The target was a DNA mismatch repair protein from an unclassified Caudoviricetes virus, possibly just one domain of it. The site combined a helical face with neighboring strands, and the binder was a 118-residue nanobody.

Target sequence: MDIRSKVFETVENAVNNDKRYNEYFIIVRGDGFYYVVGKDAITLRLILDLNSCKDMVSFASDKLDEILSKIIRNGFRVAIIPIK

Starting nanobody: QVQLQESGGGLVQAGGSLRLSCAASGYTFSIYLMGWYRQAPGKEREFVAAIFSSGILVYADSVKGRFTISRDNAKNTVYLQMNSLKPEDTAVYYCAALTLDEIWEYYWGQGTQVTVSS

In silico complex, binder last:
């Protein structure tokens, strides 16, 4: 299963198992990278002023502080969950 | 498990100052950031300020220049110095910690009331 499918499935399973995730901006932790999908990816592209229309954003783990600070500053509460 | 205990809230006149403290205990080695959120009655909890383990500071625009977050690593304690307080700052202030465990979630304190009178 490719990484995109794993990330989407991880988020879908998390939301289905605990509806509190509907209140969070969800980041998926992989090996060396973090991933954001769906509506949260669209939001993140707007926050980062990116021109892509892709429904997944990835970033290296050394960028987490920078990117998370921008997400939090924009009023989002964050959950970070491991990829399955 | 991380437990958070806030203190320092109270009643203050507009233009005054308060200093909030939040002491963390338990498995504090996993804390990635600590910070403050606030909630006025009937409103959603909103971000105020945070300090990352790396030392990066983040503030909501509404408090920038008036509030200062700082940390005492020896005590696992975070402080929020609130200056030039306004009635709009009236809320329950919650300490929050985000950990580096398997699933990253906020741990919350019980809250401390801050009331700013005009």

Numbering runs sequentially along each chain, not by an antibody convention. Every structure and every effect on binding described here was computed, not measured.

At the start, the binder's Y32, F52, S54 and I56 gathered around target D65, while its framework residues F47 and D61 met target R73. In CDR3, W104 lay against target L64 and I80. Each round edited the best design so far, called the incumbent, and was judged against it.

Carrying I103V, the binder formed a predicted interaction that matched the incumbent's. This CDR3 isoleucine had only grazed target Y21, and the shorter valine made no steady contact, so there was probably little to lose. Binder Y106 gained a hydrogen bond to the backbone of target V78, but the starting design stayed.

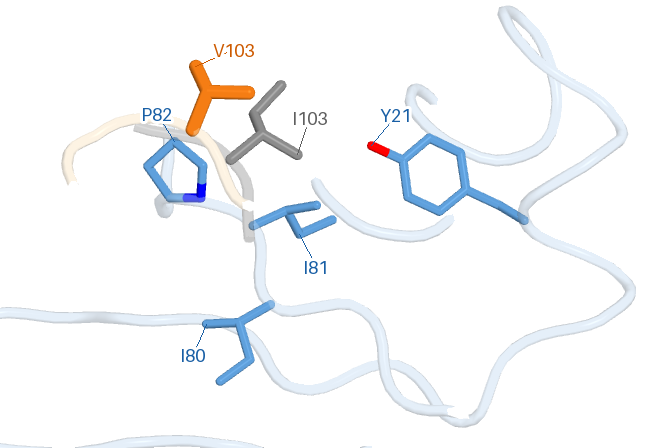
I103V near target Y21, I80, I81 and P82, with the old side chain gray, the new one orange and target residues blue. Each close-up shows one of several predicted models, with close polar atoms joined by dashes; a bond that most other predictions lack is treated as absent in the text.

The F52N/L98I/L100I substitutions greatly reduced predicted affinity, leaving no reliable bound arrangement. In CDR2, F52 had rested on target D65, L68 and S69, whereas the two CDR3 leucines only brushed the target. Trading a broad ring for a small polar amide was a plausible cause, though the edits could not be separated.

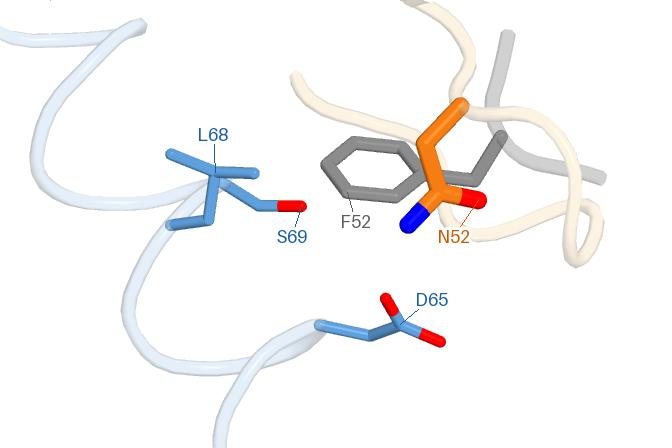
F52N with target D65, L68 and S69.

Once I103R/W104F was made, the binder was expected to grip about as tightly as the incumbent. R103 found no steady partner, and F104 lay on target Y24 instead of L64 and I80. A smaller aromatic ring apparently found an adequate alternative, but neither edit was kept.

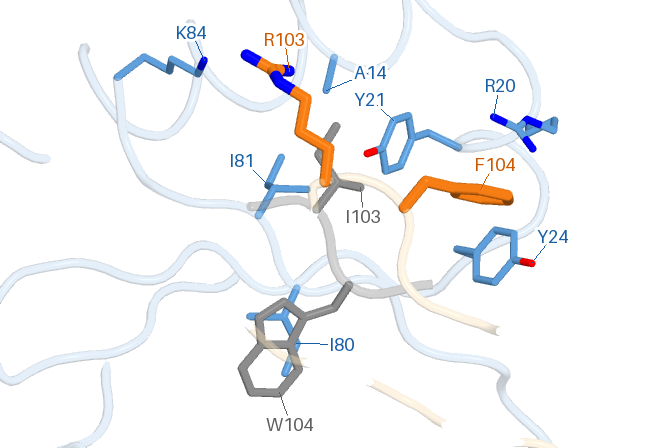
W104F and I103R near target R20, Y21, Y24, I80 and I81, with the old binder laid onto the new pose.

For F52E/Y106V, the computed verdict was strongly destabilizing for binding, and the complex could not be placed with confidence. Glutamate put a negative charge where F52 had touched the acidic target D65, which may have caused repulsion. Valine also removed a CDR3 ring that had skimmed target I72, R77 and V78.

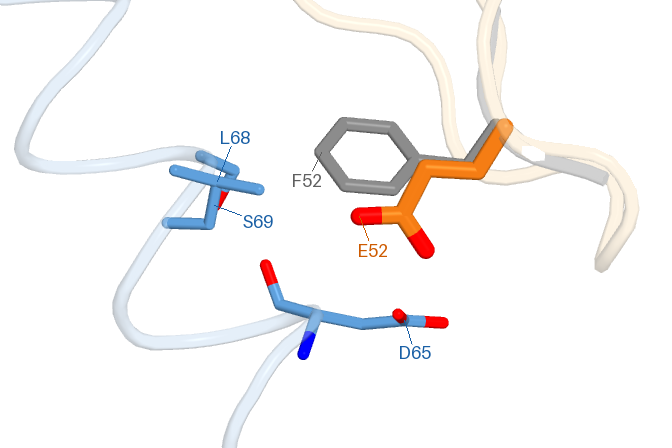
F52E laid onto the earlier design's pose, with target D65, L68 and S69.

S54F/E102W gave a far worse predicted binder, with no dependable pose. In CDR2, S54 had hydrogen-bonded to target D65, which a phenylalanine side chain cannot do. In CDR3, E102 had only slight contact with target R29 and P82. Either the lost bond or the added bulk could have been responsible.

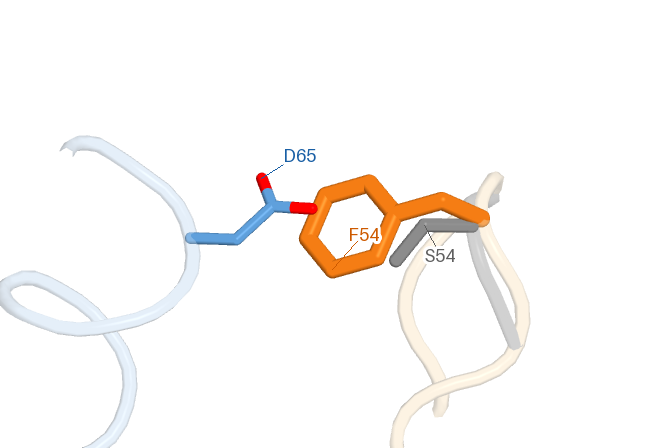
S54F laid onto the earlier design's pose, beside target D65.

With F52E/D101Y, the modelled interaction was far weaker than the incumbent's, and the pose was again uncertain. In CDR3, D101 had made a backbone hydrogen bond to target R29. The recurrence of F52E strengthened the suspicion that acid beside target D65 was unwelcome, without clearing its partner edits.

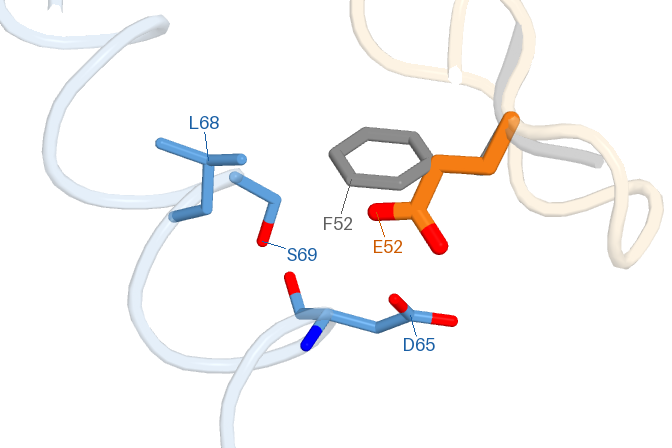
F52E laid onto the earlier design's pose, next to target D65, L68 and S69.

The L100M substitution enhanced predicted affinity and became the incumbent. The leucine had hardly reached target R29, and the methionine had no steady contact. Elsewhere, binder I103 settled on target I81, while the salt bridge from binder D61 to target R73 disappeared. The contacts did not clearly explain the gain, though flexible methionine may have let CDR3 sit differently.

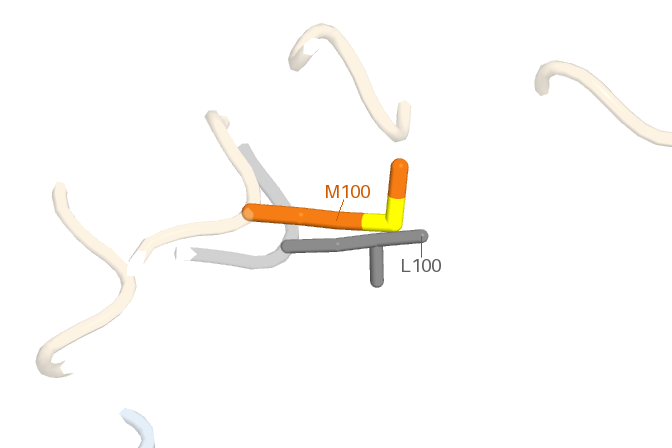
L100M, with no target residue close enough to be drawn.

Once F52L/V58I/Y106W was made, the binder was predicted to hold on more tightly, and all three edits were carried forward. L52 kept contact only with target D65, and I58 covered target S69 and R73 as valine had. Y106 had by now been lying on target R77 and V78, whereas W106 reached Y24 and hydrogen-bonded to the V78 backbone. Binder D61 regained its salt bridge, and I103 left target I81. Tryptophan offers both a broad ring and a hydrogen-bond donor, but its share of the gain was unknown.

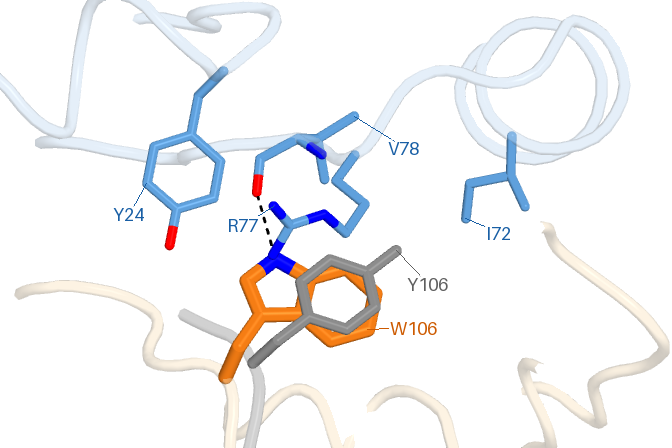
Y106W with target Y24, I72, R77 and V78.

W104N was computed to be destabilizing for binding and was dropped. The tryptophan had covered target L64 and I80, with a backbone-to-backbone hydrogen bond to I80. Asparagine still touched I80 and bonded to target R29, while binder M100 took up L64 and the D61 salt bridge broke. The new polar contact seemingly could not replace a large ring.

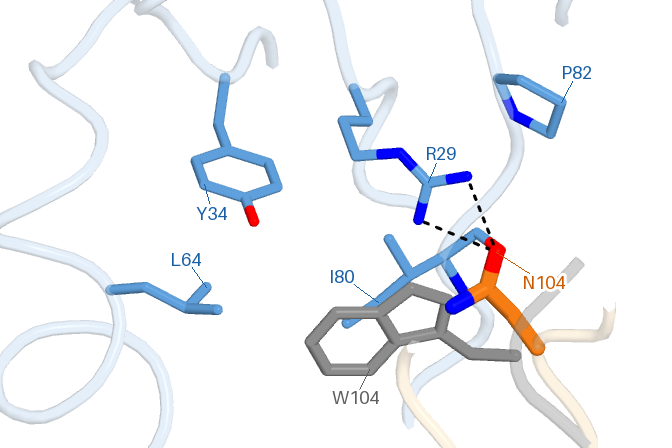
W104N among target R29, Y34, L64, I80 and P82.

Y32I/I103V made a worse predicted binder and was also set aside. In CDR1, Y32 had lain across target L64, D65 and L68 and hydrogen-bonded to D65, but isoleucine merely grazed L68. V103 lost isoleucine's contact with target P82. Binder W104 gave up L64 and its backbone bond to I80, although L33 and W106 gained target I72. Since I103V had been neutral earlier, losing the polar partner for D65 was the likelier cause.

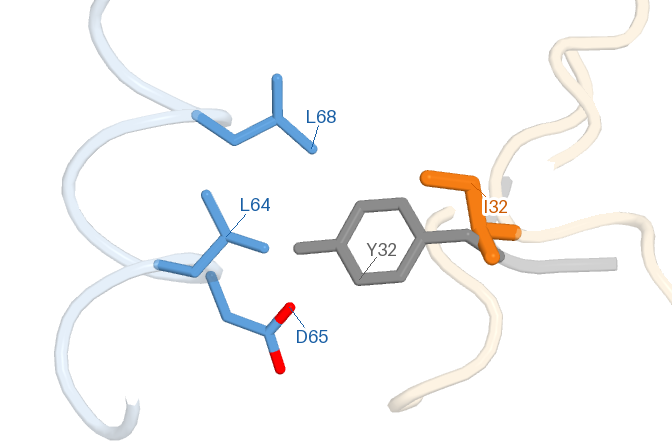
Y32I with target L64, D65 and L68.

Bearing L33V/L52H, the binder formed a far weaker predicted interaction than the incumbent, with no convincing pose. In CDR1, L33 had lightly touched target L68 and I72, and L52 had leaned on D65. Histidine may have been too polar here, or valine too short to reach the helix.

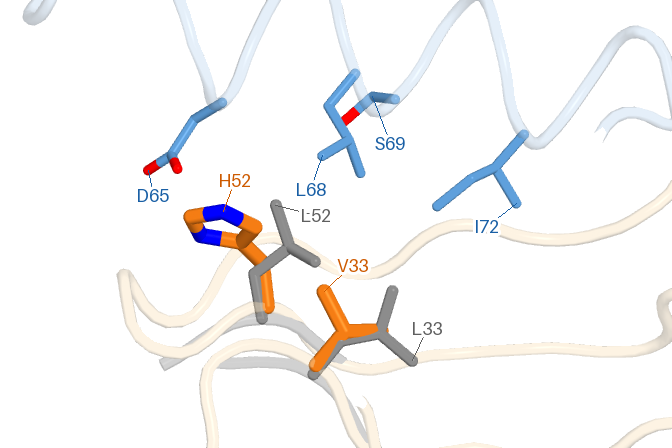
L52H and L33V laid onto the earlier design's pose, with target D65, L68, S69 and I72.

The Y59L substitution was neutral for predicted affinity and was not retained. Both side chains at this CDR2 position only brushed target R73, suggesting that it contributed little.

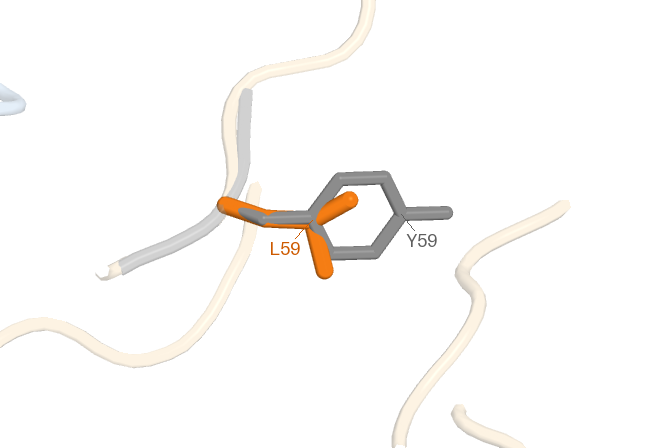
Y59L, with no target residue near enough to be shown.

After L98F, the expected grip was about as tight as the incumbent's, which stayed in place. The leucine had scarcely touched target V78, whereas phenylalanine rested on I80. An added hydrophobic contact did not by itself amount to an improvement.

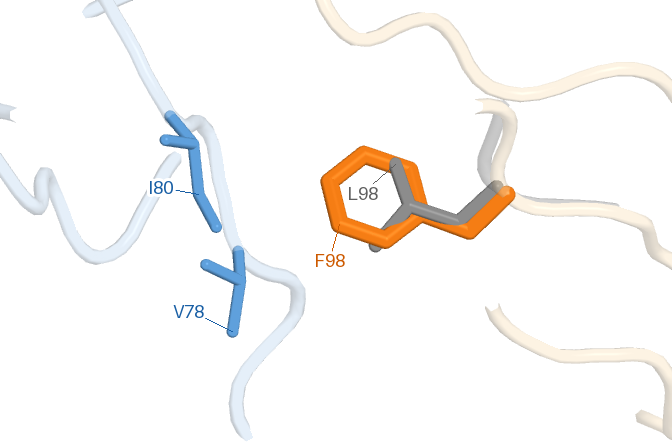
L98F with target V78 and I80.

For Y32K/L98F, the predicted verdict was strongly stabilizing, and the variant became the incumbent. K32 replaced tyrosine's hydrogen bond to target D65 with a salt bridge and still lay against L68, as suits a charged tip on a long nonpolar stem. F98 now covered both target V78 and I80. Binder L33 and I58 gained target I72, and M100 gained L64, while W104 lost L64 and its backbone bond to I80. Because L98F alone had been neutral, the gain appeared to require the lysine.

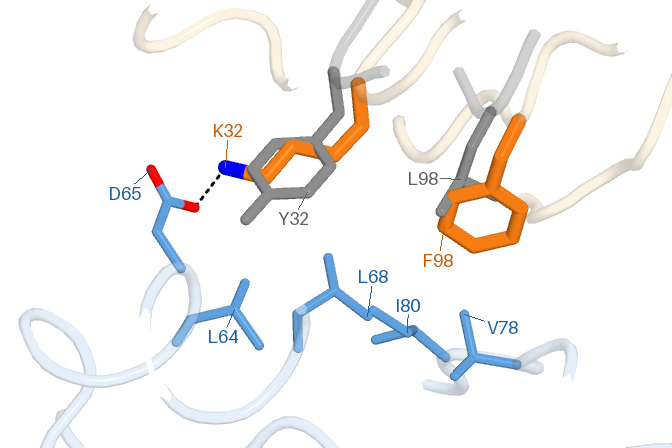
Y32K and L98F with target L64, D65, L68, V78 and I80.

L52K/I56R yielded a far worse predicted binder that had no trustworthy pose. Both CDR2 residues had made nonpolar contact with target D65. Positive charges might seem suited to an aspartate, but binder K32 already paired with it, and two more may have crowded and repelled one another.

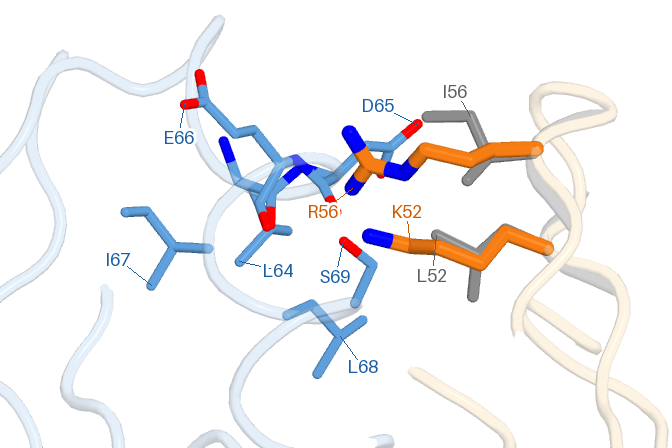
L52K and I56R laid onto the earlier design's pose, beside target residues L64 through S69.

Carrying the reversion F98L, the binder made a far weaker modelled interaction than the incumbent. Leucine only skimmed target V78 and no longer covered I80, and binder W104 lost its contact with target R20 and its hydrogen bond to Y21. Phenylalanine, dispensable beside Y32, thus mattered greatly beside K32, perhaps by holding CDR3 in position. An edit that looks neutral in one background can be valuable in another.

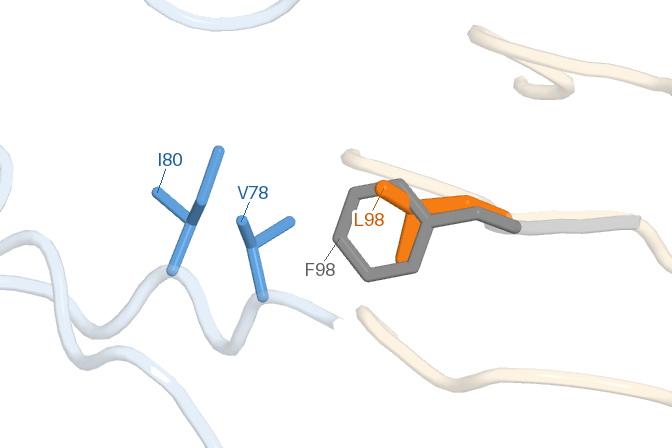
F98L with target V78 and I80.

The best design overall was the one from the Y32K/L98F round, which carried Y32K/F52L/V58I/L98F/L100M/Y106W. It was predicted to bind far better than the starting nanobody, with a confidently modelled interface.

Final nanobody: QVQLQESGGGLVQAGGSLRLSCAASGYTFSIKLMGWYRQAPGKEREFVAAILSSGILIYADSVKGRFTISRDNAKNTVYLQMNSLKPEDTAVYYCAAFTMDEIWEWYWGQGTQVTVSS

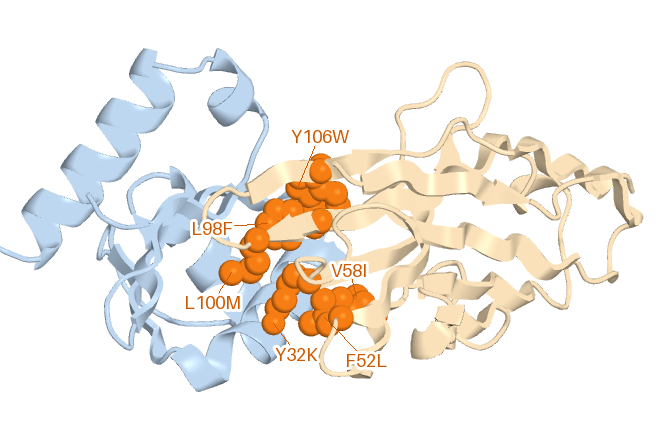
The whole final complex, with the target pale blue, the binder pale orange and side chains that differ from the start as orange spheres.

For this target, the predictions favored a single positive partner for D65, lysine at binder position 32, together with phenylalanine at 98 over target V78 and I80. Around D65, the best design kept a small hydrogen-bonding serine at 54 and nonpolar side chains at 52 and 56. Binder L33, F47 and I58 covered target I72, and D61 paired with target R73.

In CDR3, the predictions favored methionine at 100, which ended up on target L64 and I80, and an aromatic ring at 104. The final W104 spanned target R20, Y21, Y24, A79 and I80, with binder E105 forming a salt bridge to R20. Tryptophan at 106 lay on target Y24, I72 and R77 and bonded to the V78 backbone. Binder positions 59 and 103 seemed more forgiving.

The clearest things to avoid were asparagine at binder position 104 and leucine at 98 once K32 was present. The predictions also disfavored polar or charged residues at 52, isoleucine at 32, phenylalanine at 54 and arginine at 56, though each was tried only alongside other edits.